# Redesigning a nanobody against a winged helix-turn-helix regulator

Our target was a winged helix-turn-helix transcriptional regulator from an Actinomycetes bacterium.

Target sequence: MGDPSRLRILELLRGEGELAVGDLVARLGLAQPKVSNHLACLRWCGFVASRREQRAVYYRIPDKRVVDMLGLAHALLEDNEEHVAACCRIEER

Starting nanobody, numbered sequentially along the chain: EVQLVESGGGLVQAGESLRLSCAASGSISGFDAMGWYRQPPGKQREGVAAIFSLGDIIYAESVKGRFAISKANAKNTVYLQMNSLRPEDTAVYYCKVLYGDDDYWGQGTQVTVSS

The predicted pose of the binder on its target:
């Protein structure tokens, strides 16, 4: 989960709940093969699940602990934005 | 439908090597991922290594530098070269393939590493 694009995918799914691949492609501005590869990596690791509805494939975060972890990380970043601007930055790997 | 045929498991001594293979049959024009999970005795299964359609590779931290994943595109086959095996590598190894919207699993092959 160190790739910025994969983190963006997870944040989009956290905020929207569920998105089709086409929506993710449009919002990320990446080529579809790259988005599909990121989704495969996330799916392999269990961070996202897919379901088929008609001719579209939808992705969601199936594990509430992942959703909660992302929410906590987001809240911490909001609390620390002014501190980061004035002080130190904690880097993620 | 995708069928997976695993081979290469067995009993070896610590420090030895094994090579697992998994051949995927059926109409495969573009897999999303192929790779391996394992389930040690009495533990939940865990990811080992995967290779993705664009060539990216991931490894579990515990196997980095010892295991190497590769694929033969012409055969739709993924290999796991396992070097410097340790007793803690003992597990049932499962091939896993992400194709389309579905996950496919092999039956598993036992790898036992004695000290």
């Amino acid at each position: 989960m160190g790739d910025p694009s994969r983190l963006r995918i997870l944040e989009l799914l956290r905020g929207e709940g569920e998105l089709a691949v086409g929506d993710l492609v449009a919002r990320l501005g990446l080529a579809q093969p790259k988005v599909s590869n990121h989704l495969a990596c996330l799916r392999w690791c269990g961070f996202v699940a897919s379901r088929r509805e008609q001719r579209a494939v939808y992705y969601r975060i199936p594990d509430k602990r992942v959703v909660d972890m992302l929410g906590l990380a987001h809240a911490l970043l909001e609390d620390n934005e002014e501190h980061v601007a004035a002080c130190c930055r904690i880097e993620e790997r | 439908e995708v069928q997976l045929v695993e081979s290469g498991g067995g009993l070896v001594q610590a420090g030895e090597s094994l090579r697992l293979s998994c051949a995927a049959s059926g109409s495969i024009s573009g897999f999303d991922a192929m790779g391996w999970y394992r389930q040690p005795p009495g533990k939940q299964r865990e990811g080992v290594a995967a290779i993705f359609s664009l060539g990216d590779i991931i490894y579990a931290e515990s196997v980095k530098g010892r295991f190497a994943i590769s694929k033969a595109n012409a055969k739709n086959t993924v290999y796991l070269q396992m070097n410097s095996l340790r007793p803690e590598d003992t597990a049932v190894y499962y091939c896993k393939v992400l194709y389309g919207d579905d996950d496919y699993w092999g039956q598993g092959t036992q790898v036992t590493v004695s000290s």

Every structure and every change in binding that follows was computed, not measured.

## A50M/D56Q/D101Y

Given A50M/D56Q/D101Y, the binder was predicted to bind far worse. Originally, its A50 in CDR2 lay against target W44, D56 hydrogen-bonded to target N37, and D101 in CDR3 formed a salt bridge with target R52. The mutant could not be placed reliably, so we couldn't single out a cause. The starting sequence remained our working design.

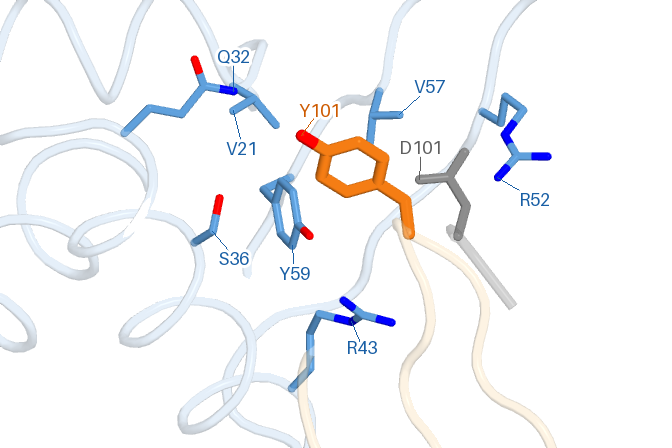
D101Y near target R43, R52 and V57, with the old side chain gray, the new one orange and target residues blue. In every panel, a dashed line is a polar contact in that particular model; the description keeps to bonds found in a majority of the models.

## A50M/D103L

Variant A50M/D103L behaved in the predictions as a badly compromised binder. Leucine removed the charge with which CDR3's D103 had paired with target R43, while methionine added bulk beside target W44. Either could have been responsible, and no trustworthy complex emerged.

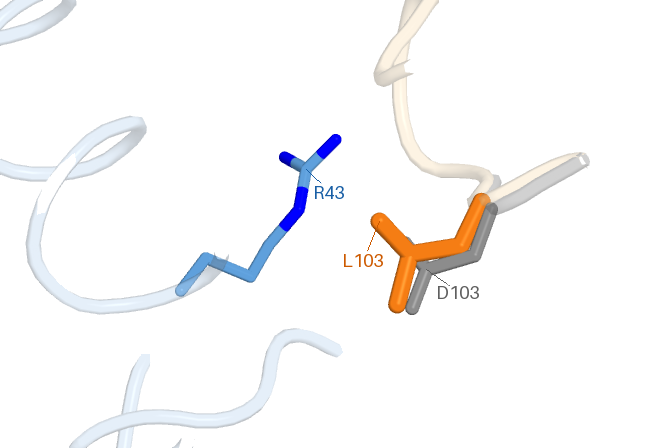
D103L laid onto the earlier design's pose, beside target R43.

## G35P

Honestly, the G35P mutant looked like a big step backward in predicted binding. G35, at the end of CDR1, had only grazed target W44, yet the mutant found no convincing placement. Proline restricts the backbone and lacks an amide hydrogen, so it may have disturbed the strand supporting the binding face.

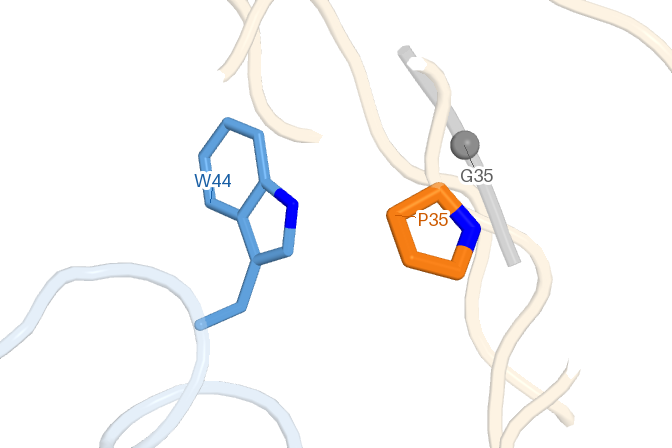
G35P near target W44.

## D56N

With D56N, the binder was expected to bind the target better. The CDR2 asparagine kept the hydrogen bond to target N37, although binder D32 lost its salt bridge to target R43. A neutral amide can both donate and accept hydrogen bonds, which may suit an asparagine partner. This became the working design.

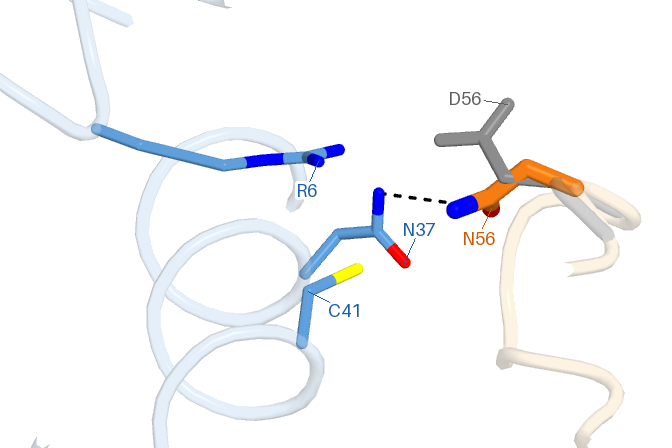
D56N with target R6, N37 and C41.

## F52L/L54Q

Variant F52L/L54Q was modelled as equivalent to the working design. In CDR2, L52 still met target A40 and C41 but lost phenylalanine's contact with W44. Q54 only brushed target P33 and N37, where leucine had rested against K34 and N37, and binder N56 lost its hydrogen bond.

Those losses were perhaps offset elsewhere: binder D32 regained its salt bridge, while K96 and D101 hydrogen-bonded to the target's W44 backbone and S50, respectively. We kept neither mutation.

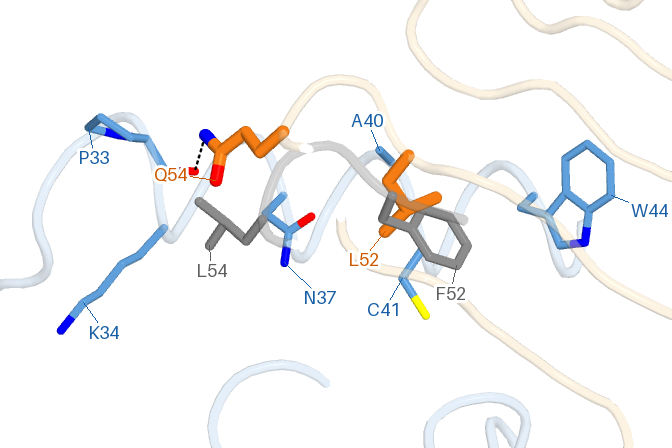
F52L/L54Q with target K34, N37, A40, C41 and W44.

## S53A/I58L

The S53A/I58L mutant looked like an improvement in predicted binding. Both CDR2 positions stayed peripheral, with 53 just reaching target N37 and 58 skimming target W44 and C45. The contacts didn't explain the gain, and we couldn't divide the credit. Both mutations joined D56N in the working design.

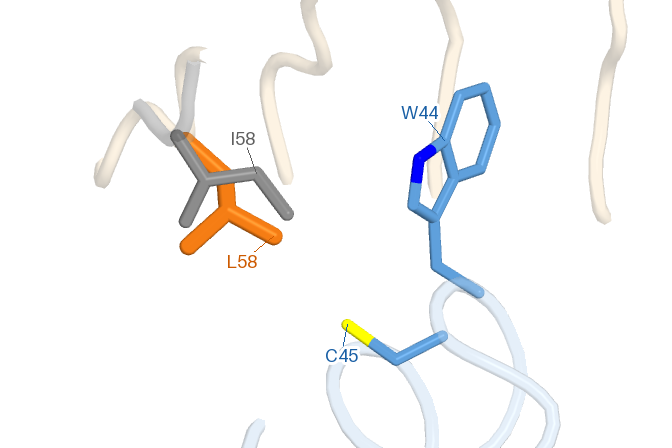
I58L near target W44 and C45.

## G30S/G100D

Given G30S/G100D, the binder was predicted to bind no differently. Position 30 in CDR1 made no lasting contact either way. In CDR3, G100's backbone hydrogen bond to target R43 gave way to a salt bridge from D100 to target R52, plausibly an even trade. The working design stood.

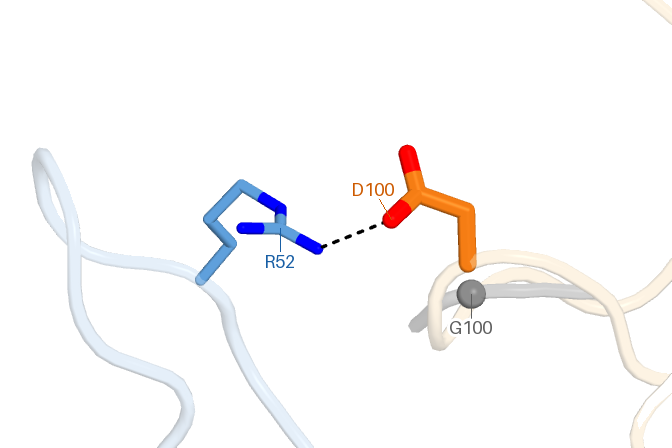
G100D beside target R52.

## A50F/F52I

Variant A50F/F52I came out as a severely compromised binder in the model. The new ring at binder position 50 touched target C41 and W44, while I52 met N37, A40 and C41 but no longer W44. Binder N56 lost its hydrogen bond, though D32's salt bridge returned. Relocating the aromatic ring apparently spoiled the fit against this target helix.

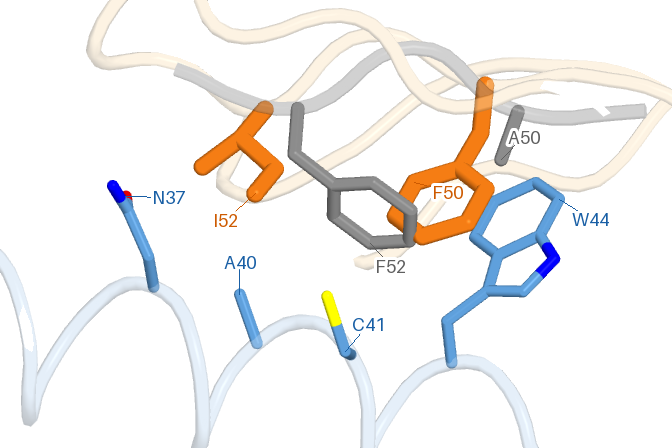
A50F/F52I with target N37, A40, C41 and W44.

## A33K/G35M/L54I

Frankly, the A33K/G35M/L54I mutant looked like a major setback for predicted binding. Binder A33 and G35 had been small neighbors of target W44, and L54 had leaned on target N37. Long side chains may have crowded the tryptophan, but without a dependable structure that remained an inference.

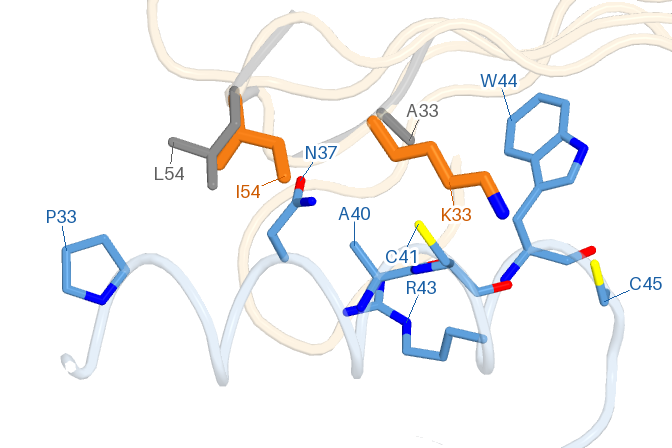
A33K/L54I laid onto the earlier design's pose, near target N37, R43 and W44.

## G35I/L54I/D101P

With G35I/L54I/D101P, the binder was expected to bind far worse. Isoleucine enlarged position 35 beside target W44 and reshaped position 54 beside target N37. Proline replaced D101, which had a salt bridge to target R52 and a backbone hydrogen bond to target S50. The model settled on no credible arrangement, leaving the blame unassigned.

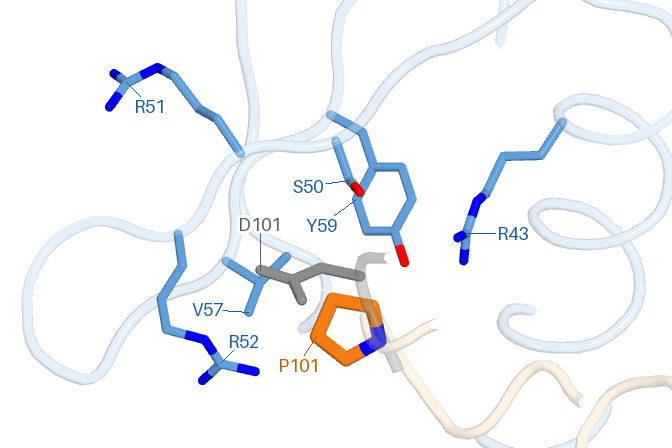
D101P near target S50, R51, R52 and V57.

## A53G/N56Q

Variant A53G/N56Q was computed to be a much poorer binder. G53 still grazed target N37, and the longer Q56 hydrogen-bonded to target R6 as well as N37. Binder D32, K96 and D101 also gained contacts, while L98 lost touch with target A40.

So the contacts didn't account for the drop. Glycine may have loosened CDR2, or glutamine's extra flexibility may have carried a cost.

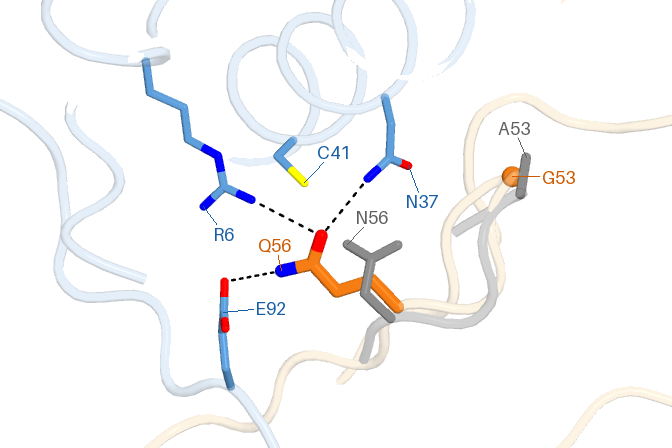
A53G/N56Q with target R6, N37 and C41.

## A33Y/G35I/G100D

The A33Y/G35I/G100D mutant looked like a large step backward in the predictions. It put bulky residues at two small CDR1 positions facing target W44, and changed the glycine whose backbone bonded to target R43. No reliable complex formed. Since G100D had been tolerated earlier, crowding around the tryptophan seemed the likelier explanation.

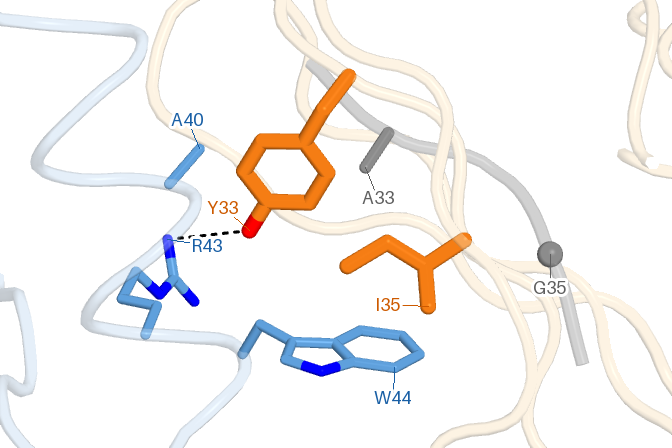
A33Y/G35I near target A40, R43 and W44.

## G30S/G100D/D101T

Given G30S/G100D/D101T, the binder was predicted to bind better. S30 stayed out of steady contact. D100 now took over the salt bridge to target R52 while also keeping the backbone hydrogen bond to R43. T101 gave up aspartate's polar bonds and nestled against target S50, R51, R52 and V57, while binder L98 lost contact with target A40.

G30S/G100D alone had made no difference, so D101T tipped the balance in this background. Perhaps one acid was enough for the arginine, freeing its neighbor to fit against the target's strands. All three mutations entered the working design.

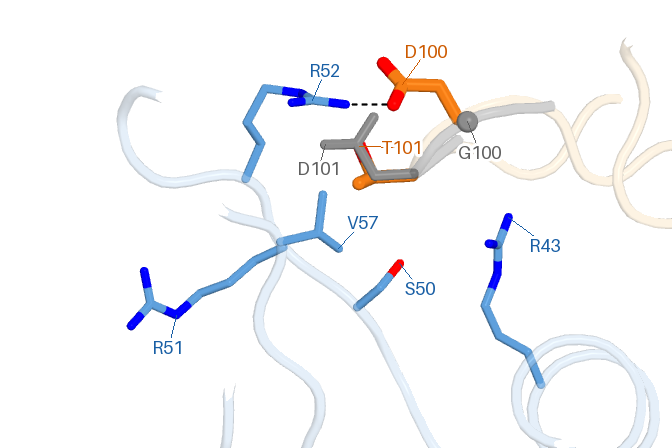
G100D/D101T with target R43, S50, R51, R52 and V57.

## L54F/Y99F

Variant L54F/Y99F behaved as a weaker binder in the model. F54 spread across target P33, K34 and N37, where leucine had met just N37. Position 99 in CDR3 only skimmed target R43, with or without its hydroxyl. The broader contact brought no benefit, and we kept neither mutation.

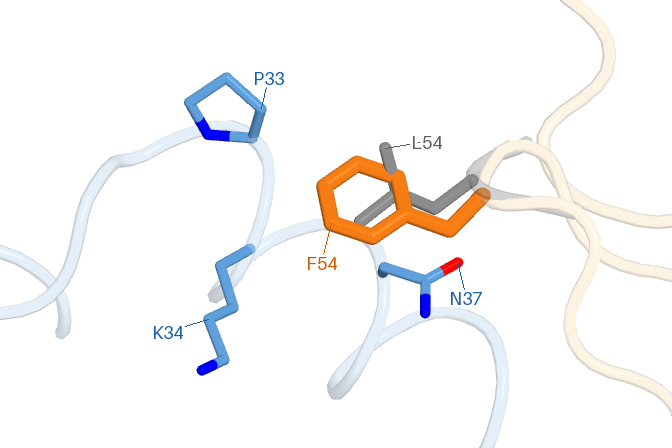
L54F with target P33, K34 and N37.

## F52K/L98Y

Honestly, the F52K/L98Y mutant looked far worse for predicted binding. Binder F52 had covered target A40, C41 and W44, and L98 had lain against R43 and W44. The mutant had no convincing placement. A charge on that nonpolar patch, or a larger ring beside the tryptophan, could each have disrupted the interface.

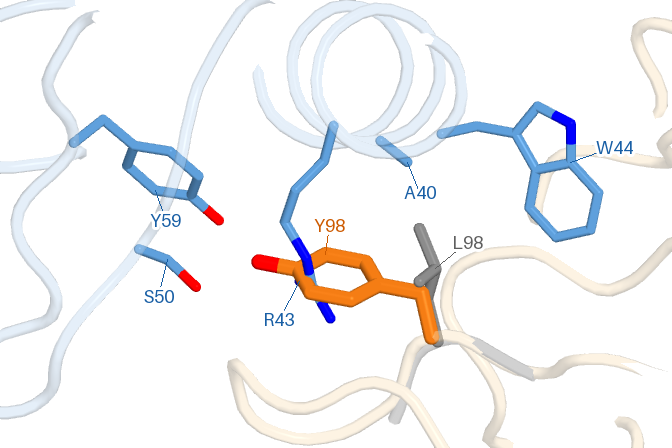
L98Y laid onto the earlier design's pose, near target A40, R43 and W44.

## F52W/D100N

With F52W/D100N, the binder was predicted to bind worse. Its W52 kept phenylalanine's contacts and added a hydrogen bond to the backbone of target A40. N100 retained the backbone bond to target R43 but lost the salt bridge to R52, and binder T101 slipped off target S50. The lost charge was a plausible cause, though we couldn't clear the larger ring.

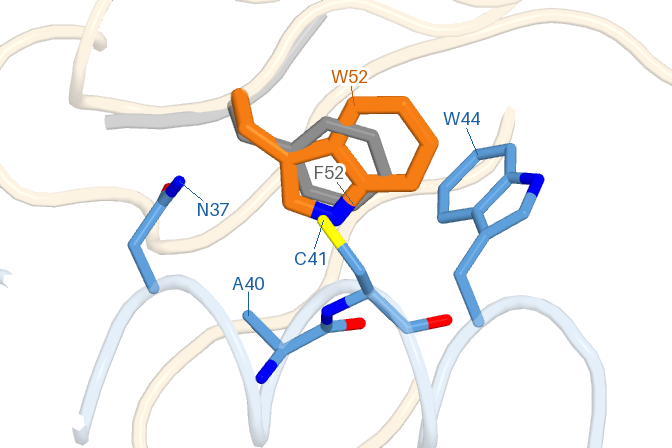
F52W with target N37, A40, C41 and W44.

## A50V/D100Y

Variant A50V/D100Y was modelled as a compromised binder. V50 still touched target W44. Y100 kept the backbone bond to target R43 and lay against R52 and V57, but the salt bridge was gone, and binder T101 lost target S50, R51 and R52. Tyrosine seemed to displace its neighbor, although valine's added bulk may also have contributed.

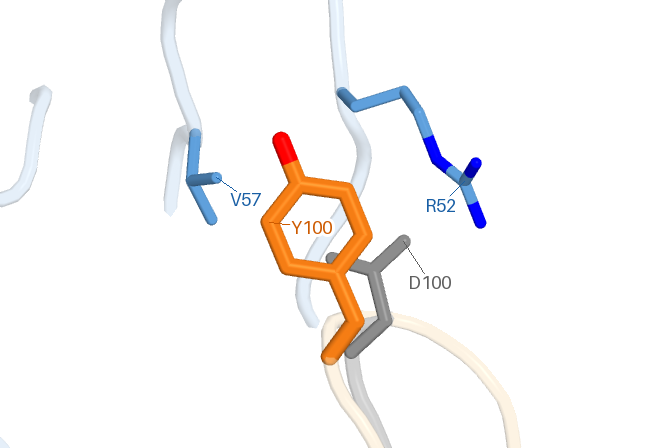
D100Y with target R52 and V57.

## L54F

The L54F mutant looked like a step backward in predicted binding. Again the ring reached target P33 and K34 in addition to N37. This mutation alone was therefore enough to produce a loss like that of L54F/Y99F. Perhaps a large, rigid ring sat poorly on this rather polar stretch of helix.

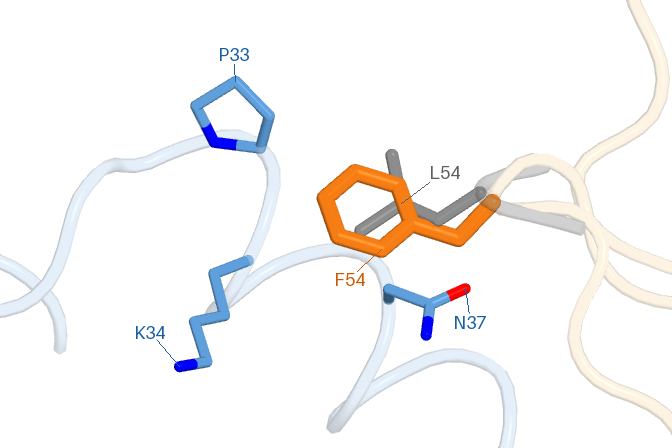
L54F alone, with target P33, K34 and N37.

## A50Y

Given A50Y, the binder was expected to bind far worse. Alanine had fitted against target W44, whereas tyrosine left no believable complex. Every mutant that enlarged position 50 had fared worse, and this one isolated the change, suggesting little spare room beside the tryptophan.

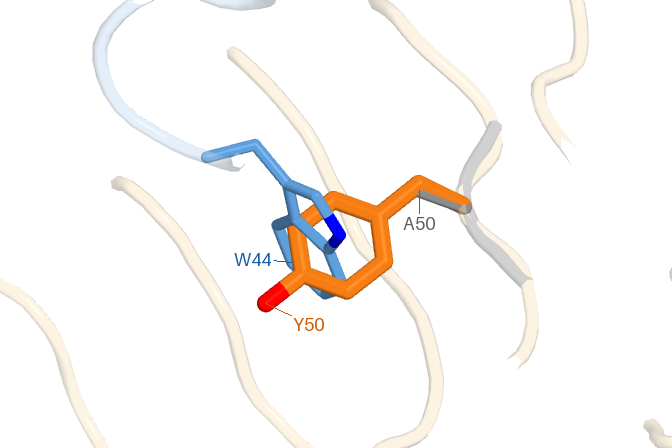
A50Y laid onto the earlier design's pose, beside target W44.

## What this target wants from a binder

The best design carried G30S/S53A/D56N/I58L/G100D/D101T. It was predicted to bind far better than the start, with a confidently modelled interface.

Final sequence: EVQLVESGGGLVQAGESLRLSCAASGSISSFDAMGWYRQPPGKQREGVAAIFALGNILYAESVKGRFAISKANAKNTVYLQMNSLRPEDTAVYYCKVLYDTDDYWGQGTQVTVSS

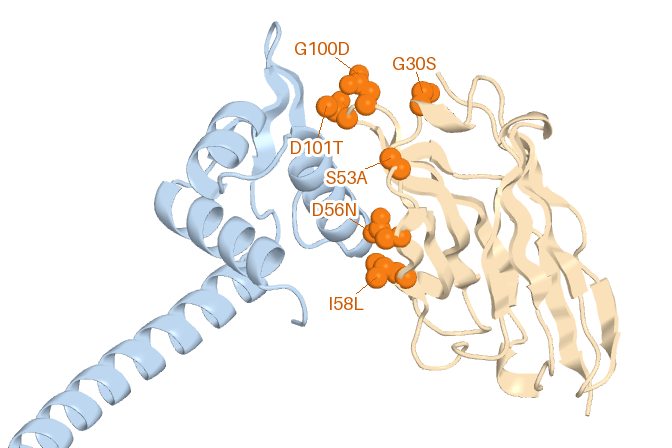
The final complex, with the target pale blue, the binder pale orange and side chains that differ from the start as orange spheres.

The predictions favored a close fit around target W44. Small binder residues at 33, 35 and 50 left room for it, while Y37, F52, K96 and L98 lay against it, and framework Y37 also hydrogen-bonded to its backbone. Position 52 suited a hydrophobic side chain covering target A40 and C41, and nothing tried there improved on phenylalanine. Beside target N37, the preferred binder residues were leucine at 54 and a short, neutral amide at 56.

The target's arginines were met by acids. Binder D32 and D103 formed salt bridges with R43, which also hydrogen-bonded to the backbones of D100 and D102. Target R52 was best served by an aspartate at binder position 100, with a compact threonine at 101 against the target's strands.

The predictions argued against bulk around target W44, proline at binder position 35 and phenylalanine at 54. Less certainly, since those mutations came in combinations, they discouraged lysine at 52, glutamine at 56 and removing the acids that paired with the arginines without supplying another. Extra contacts alone were no guarantee of better predicted binding.